# Nanobody substitutions against a KOW domain-containing protein

The target was a KOW domain-containing protein from Pseudomonadaceae, possibly a single domain of the full protein.

Target sequence: MPTKRGSEIKVGDLIHLGLGERTGRVVEFKTHPRLAELNPGITGRVAVTDRGSITIIDQAPIRIPE

Starting nanobody: EVQLVESGGGVVQPGGSLRLSCAASGFTFSDHDMYWYRQAAGIERELIAAIINVDFPLYVDSVKGRFTISRDNSENTMYLQMNSLRAEDTGLYYCATLQVEPGGDLKTYWGQGTLVTVSS

Folding the sequences together gives this model.
């Protein structure tokens, strides 16, 4: 399963939404309201796609279509 | 419509355990991040645990090693196993999920909360 580091995801990228085969194209990013409080060394963003939104952890892999 | 219903709260002595449940409906559960928050009296709700994407758990330091978040996608249910409970864990525990609303705004949907009291 190909992946991209969360920090490398950009507007226009196609990413998997969750475990299934659903994908969405990133439209914009929003600040997560409290993610930084969970782990100060971890940063992330909410990726808003045309089919839903997920949280992207900058340091973690995000699954992308082949 | 998004609905989240917490259960499993109760009164327990310090050092005890509880397992909270969050039953979800009205959205594709397996596709969404899920969160546990808690709120003690006089304090803002604080995010304490999250399960990001499918199964990537995160915790604040104060609960790490004591609490375990998990999900069962076949039952549309998230859990919080709370062990080694302390008086400072007392509060109203909420599950939550984030949705993009029409118009593009990000909205947090909340359950009604389940009360956890840790008291001798």
């Amino acid at each position: 399963m190909p992946t991209k580091r969360g920090s490398e995801i950009k507007v226009g990228d196609l990413i998997h939404l969750g475990l299934g085969e659903r994908t969405g194209r990133v439209v914009e990013f929003k600040t997560h309201p409290r993610l930084a409080e969970l782990n100060p060394g971890i940063t992330g963003r909410v990726a808003v796609t045309d089919r839903g939104s997920i949280t992207i952890i900058d340091q973690a892999p995000i699954r992308i279509p082949e | 419509e998004v609905q989240l219903v917490e259960s499993g709260g109760g009164v327990v002595q310090p050092g005890g355990s509880l397992r909270l449940s969050c039953a979800a409906s009205g959205f594709t559960f397996s596709d969404h991040d899920m969160y546990w928050y808690r709120q003690a009296a006089g304090i803002e709700r604080e995010l304490i645990a999250a399960i990001i994407n499918v199964d990537f758990p995160l915790y604040v330091d104060s609960v790490k090693g004591r609490f375990t978040i998990s999900r069962d996608n076949s039952e549309n249910t998230m859990y919080l196993q709370m062990n080694s409970l302390r008086a400072e864990d007392t509060g109203l525990y909420y599950c939550a999920t984030l949705q993009v609303e029409p118009g593009g705004d990000l909205k947090t949907y909340w359950g009604q909360g389940t009360l956890v009291t840790v008291s001798s």

The site on the target combined strand residues, including Val48, Thr55 and Ile57, with nearby loops and a helix bearing Leu38. All structures and binding effects described here were computed, not measured.

Each mutant was compared with the baseline, meaning the best design up to that point. Numbering is sequential along each chain and follows no antibody scheme.

## Aspartate 33 to asparagine

Where aspartate 33 in CDR1 was changed to asparagine, predicted affinity fell sharply. Asp33 had hydrogen-bonded to both the backbone and the side chain of target Thr55. The mutant could not be placed reliably, so its contacts were unknown. Asparagine is similar in size but neutral, which suggested that the carboxylate mattered.

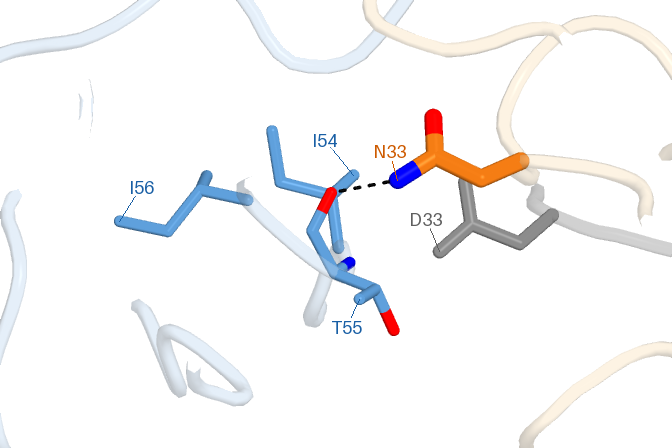
Aspartate 33 (gray) to asparagine (orange), with target Ile54, Thr55 and Ile56 in blue. The close-ups each come from a single predicted structure, whose polar contacts are dashed; a bond that most other predictions lack is treated as absent in the text.

## Valine 54 to leucine

Computed against the baseline, valine 54 to leucine left binding about level. This CDR2 residue had rested against target Gly18 and Leu19, whereas leucine lay against Leu17 and Gly18, apparently trading one loop contact for another. New CDR3 contacts brought no net benefit, and Val54 stayed.

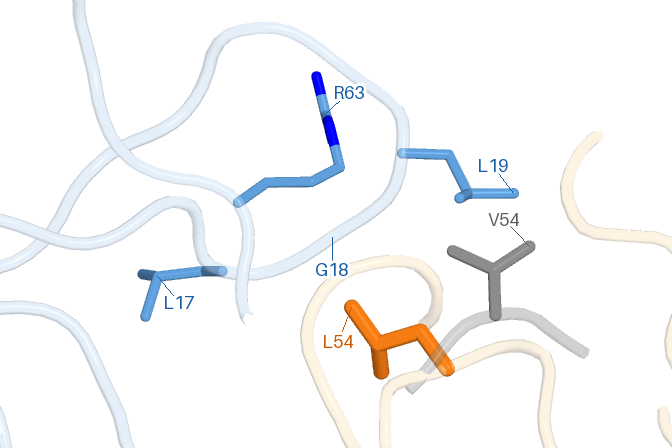
Valine 54 to leucine, beside target Leu17, Gly18, Leu19 and Arg63.

## Asparagine 53 to serine

Asparagine 53 to serine, in CDR2, registered no appreciable change in predicted binding. Asparagine had only grazed target Ile54, Thr55 and Ile62, and serine was just as loosely engaged with Gly18 and Thr55. Neither small polar side chain seemed to contribute much in this setting, and Asn53 was retained.

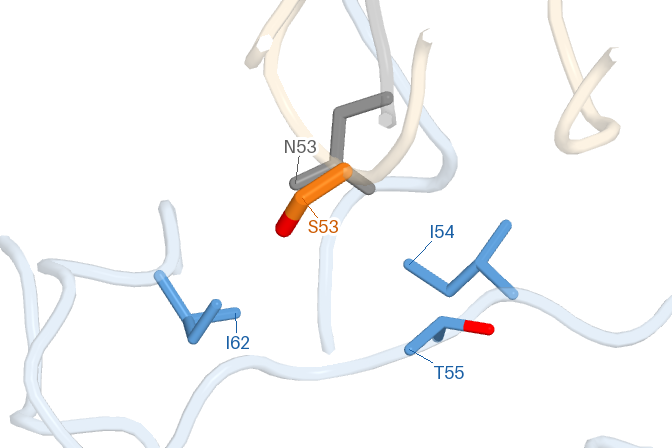
Asparagine 53 to serine, near target Ile54, Thr55 and Ile62.

## Aspartate 33 to proline

With aspartate 33 changed to proline, the nanobody was predicted to hold the target more weakly. No dependable bound arrangement emerged. Proline cannot reproduce the side-chain hydrogen bonds to target Thr55, and its ring restricts the backbone; either could have contributed. The starting design remained the baseline.

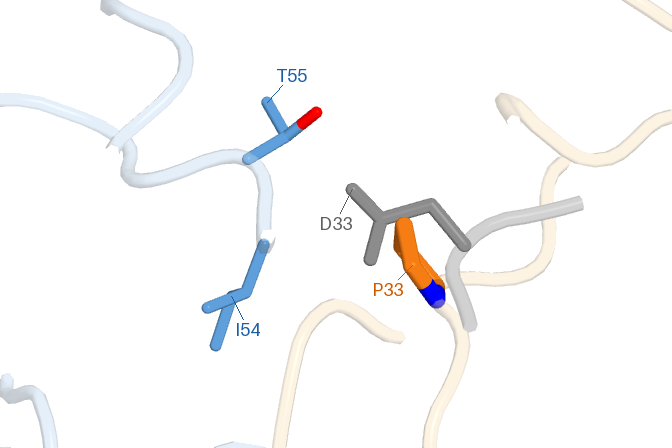
Aspartate 33 to proline, with target Ile54 and Thr55.

## Valine 100 to alanine

Once valine 100 in CDR3 became alanine, expected binding increased, and this mutant became the baseline. Valine had leaned on target Val48. Alanine kept that contact, added Lys30 and hydrogen-bonded through its backbone to target Ser53.

Elsewhere, binder Thr28, Asp31 and Pro102 gained contacts with target Arg22, Leu17 and Val27, respectively. Removing the branched side chain probably let the loop settle closer to the strands.

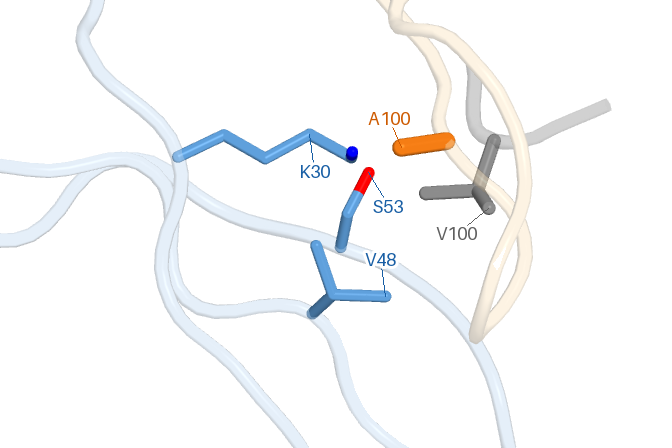
Valine 100 to alanine, with target Lys30, Val48 and Ser53.

## Aspartate 33 to isoleucine

For predicted binding, aspartate 33 to isoleucine was highly detrimental, and it was discarded. The aspartate had both packed against and hydrogen-bonded to target Thr55, while the mutant had no trustworthy placement. A hydrocarbon side chain would presumably leave those polar partners unsatisfied.

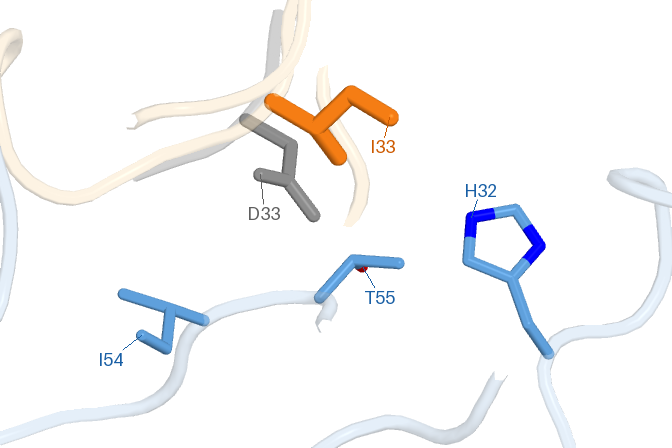
Aspartate 33 to isoleucine, near target His32, Ile54 and Thr55.

## Serine 30 to glycine and isoleucine 52 to valine

Where serine 30 to glycine and isoleucine 52 to valine were made together, modelled affinity climbed, and both were carried forward. Their own contacts hardly changed: position 30 in CDR1 still skimmed target Leu17 and Gly18, and position 52 in CDR2 still sat against Thr55 and Ile57.

Binder Asn53, however, gained a backbone-to-backbone hydrogen bond with target Thr55 and a bond to the Ile57 backbone, while binder Asp33 added packing against target Ile54. A smaller residue at 52 may have allowed a closer approach, but this mutant could not separate the two substitutions.

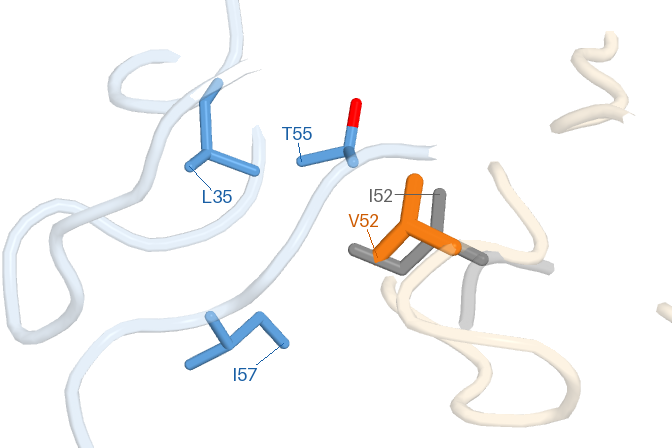
Isoleucine 52 to valine, with target Leu35, Thr55 and Ile57.

## Aspartate 33 to glutamine and glutamate 101 to methionine

Computed against the baseline, aspartate 33 to glutamine with glutamate 101 to methionine was strongly negative for binding, and neither was kept. Gln33 preserved the packing and the bond to the backbone of target Thr55 but lost the bond to its side chain. Binder Asn53 also lost its hydrogen bonds to that strand.

Position 101 in CDR3 stayed peripheral with either residue. The earlier results made glutamine the likelier cause, although it was not tested alone.

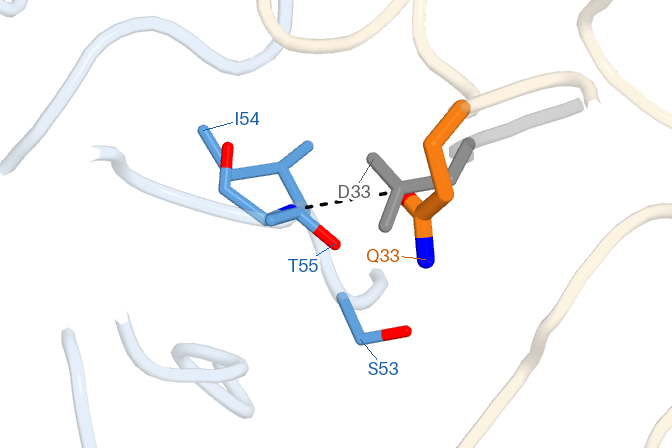
Aspartate 33 to glutamine, beside target Ser53, Ile54 and Thr55.

## Valine 52 to histidine

Valine 52 to histidine was a large predicted regression from the baseline, so valine stayed. Histidine made only glancing contact with target Thr55 and Ile57, where valine had packed, and binder Asn53 lost its hydrogen bonds to both. The larger, polar ring appeared to fit poorly and to disturb its neighbour.

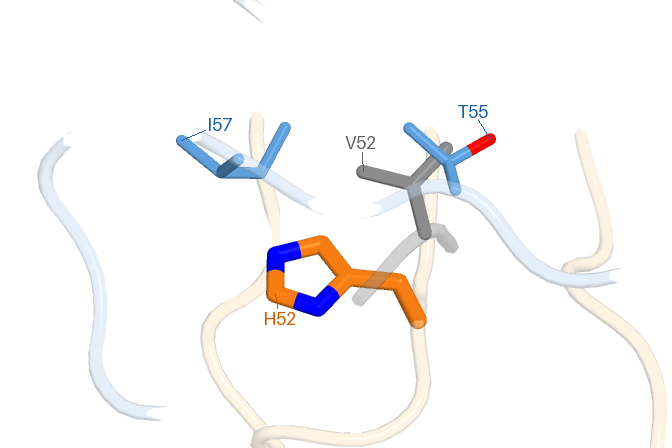
Valine 52 to histidine, with target Thr55 and Ile57.

## Asparagine 53 to histidine

With asparagine 53 changed to histidine, the target was predicted to be held more tightly, and the substitution was adopted. His53 kept the hydrogen bonds to the backbones of target Thr55 and Ile57 and added one to that of Pro61. Its packing spread from Ile57 to Ile56, Ala60, Pro61 and Ile62. An imidazole offers both a flat face and polar nitrogens, which plausibly suited this nonpolar patch edged with backbone groups.

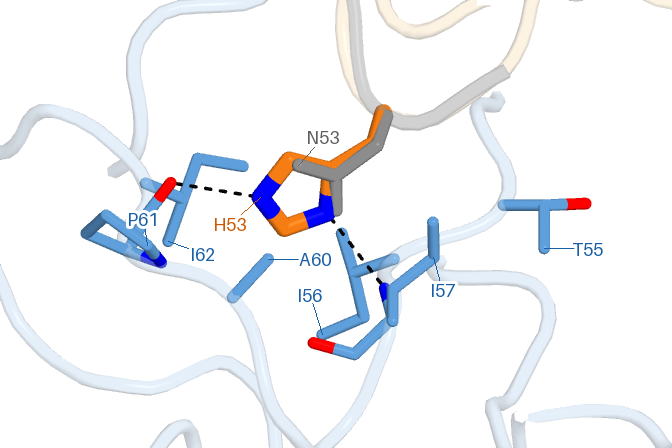
Asparagine 53 to histidine, among target Thr55, Ile56, Ile57, Ala60, Pro61 and Ile62.

## Histidine 53 to asparagine and leucine 106 to valine

Once histidine 53 to asparagine was combined with leucine 106 to valine, expected binding dropped steeply, and the baseline stood. Asn53 kept the hydrogen bonds but gave up packing against target Ala60, Pro61 and Ile62. In CDR3, Val106 still met target Pro33 but exchanged Val46 for Lys30, and binder Ala100 lost target Val48.

Asparagine had already compared unfavorably with histidine, so the reversal probably contributed. The effect of Val106 alone was unknown.

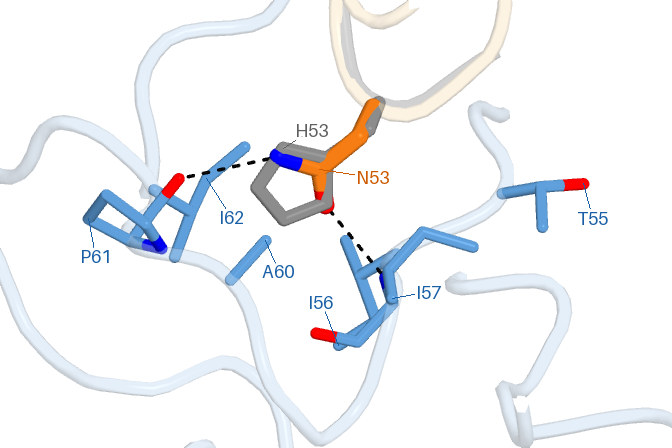
Histidine 53 to asparagine, among target Thr55, Ile56, Ile57, Ala60, Pro61 and Ile62.

## Valine 52 to isoleucine

For modelled binding, valine 52 to isoleucine was detrimental and was not retained. Both residues packed against target Thr55 and Ile57, but with isoleucine, binder His53 lost its backbone pairing with Thr55 while gaining a bond to the backbone of target His16. This isolated one half of the earlier pair and supported a benefit from valine itself, perhaps because even one extra carbon hindered that pairing.

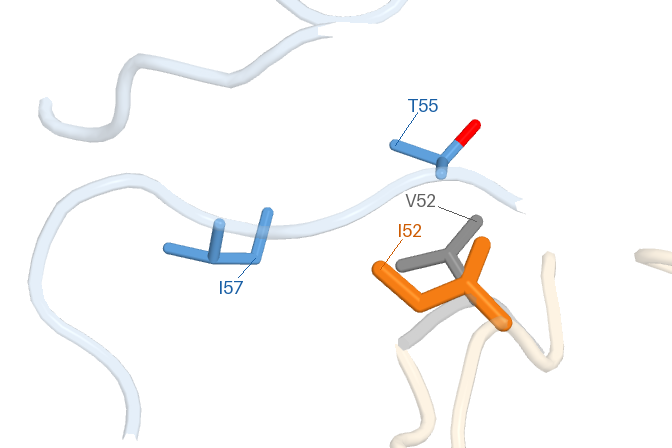
Valine 52 to isoleucine, beside target Thr55 and Ile57.

## Histidine 32 to tyrosine

Where the binder's histidine 32 was changed to tyrosine, predicted affinity rose, giving a new baseline. This CDR1 histidine had touched target Gly52 and hydrogen-bonded to the Ser53 backbone. Tyrosine gave up that bond and lay against both residues.

Binder Gly30 also gained a backbone-to-backbone bond with target Gly18, while binder Val54 lost target Leu19. The broader ring contact and new bond may have outweighed the losses.

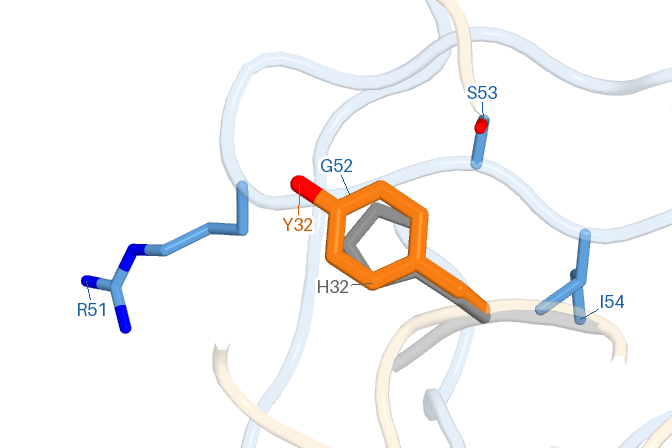
Histidine 32 to tyrosine, with target Arg51, Gly52, Ser53 and Ile54.

## Valine 52 to phenylalanine

Computed against the baseline, valine 52 to phenylalanine weakened binding greatly and was rejected. The ring kept target Thr55 and Ile57 and reached Leu35. However, the backbone bonds from binder His53 to target Thr55 and from binder Gly30 to target Gly18 disappeared. Despite the added packing, its bulk probably wedged the backbones apart.

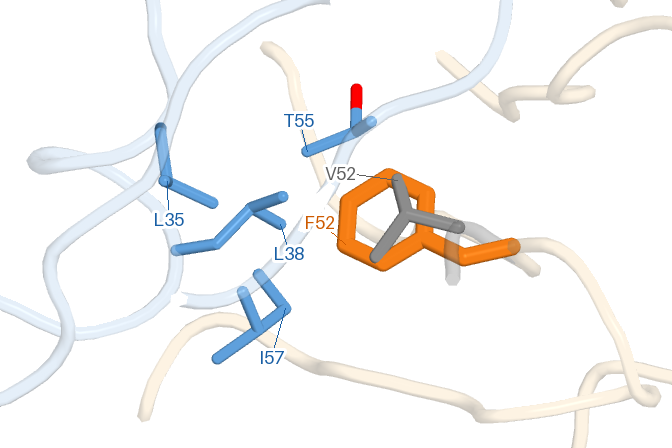
Valine 52 to phenylalanine, near target Leu35, Leu38, Thr55 and Ile57.

## Phenylalanine 56 to tryptophan

Phenylalanine 56 to tryptophan, in CDR2, gave essentially no predicted change, and phenylalanine stayed. Both rings rested on target Ile57, and tryptophan also reached Ala60. The smaller ring apparently already supplied the useful packing.

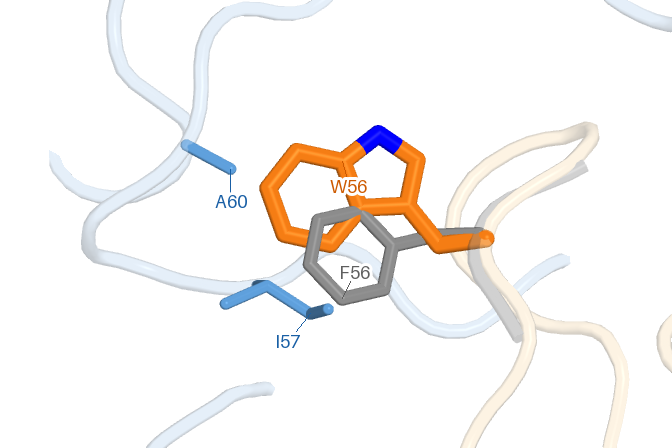
Phenylalanine 56 to tryptophan, with target Ile57 and Ala60.

## Leucine 58 to tyrosine

With leucine 58 in CDR2 changed to tyrosine, the target was expected to be held more weakly, so leucine was kept. Leu58 had nestled against target Leu38 and Ile42, whereas tyrosine met Ile42 and Ile57. Binder Gly30 and His53 lost hydrogen bonds to target Gly18 and Ile57, respectively, suggesting that the longer side chain shifted the wider interface.

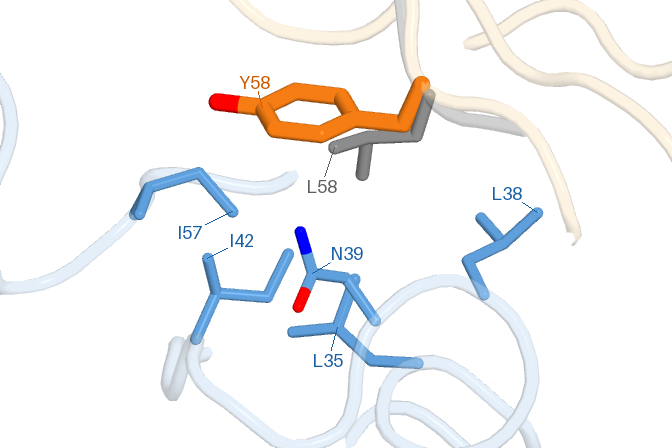
Leucine 58 to tyrosine, near target Leu35, Leu38, Asn39, Ile42 and Ile57.

## The final design and what the target favors

The best design combined serine 30 to glycine, histidine 32 to tyrosine, isoleucine 52 to valine, asparagine 53 to histidine and valine 100 to alanine. It was predicted to bind far better than the start, and its interface was modelled with confidence.

Final nanobody: EVQLVESGGGVVQPGGSLRLSCAASGFTFGDYDMYWYRQAAGIERELIAAIVHVDFPLYVDSVKGRFTISRDNSENTMYLQMNSLRAEDTGLYYCATLQAEPGGDLKTYWGQGTLVTVSS

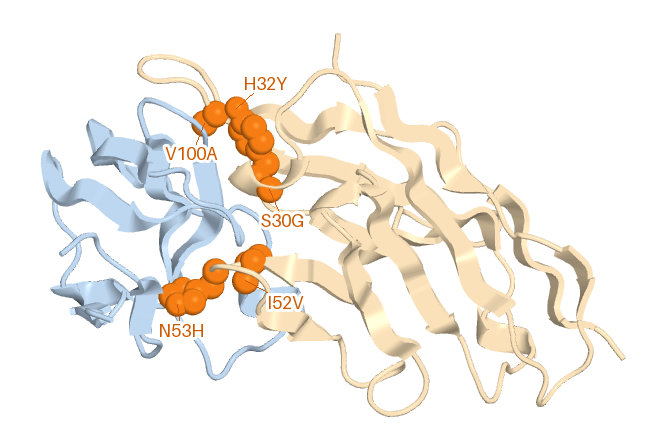
The final complex, with the target in pale blue, the binder in pale orange and side chains that differ from the start as orange spheres.

The predictions favored a close fit along the target strand bearing Thr55 and Ile57. On the binder, that meant aspartate at 33 for hydrogen bonding, compact valine at 52, and histidine at 53 for both packing and polar contacts. They also favored small alanine at 100, a tyrosine ring at 32 and aliphatic leucine at 58. Position 54 accepted valine or leucine, and 56 either aromatic tried. Gly30 was never tested alone.

Other modelled contacts went unprobed, including the salt bridge from binder Asp31 to target Arg22, binder Tyr35 against target His32, and the framework against target Arg34 and Leu38.

The predictions argued against replacing binder Asp33, enlarging Val52 or placing tyrosine at 58. Extra side-chain contact tended not to help when it cost hydrogen bonds to the target's backbone.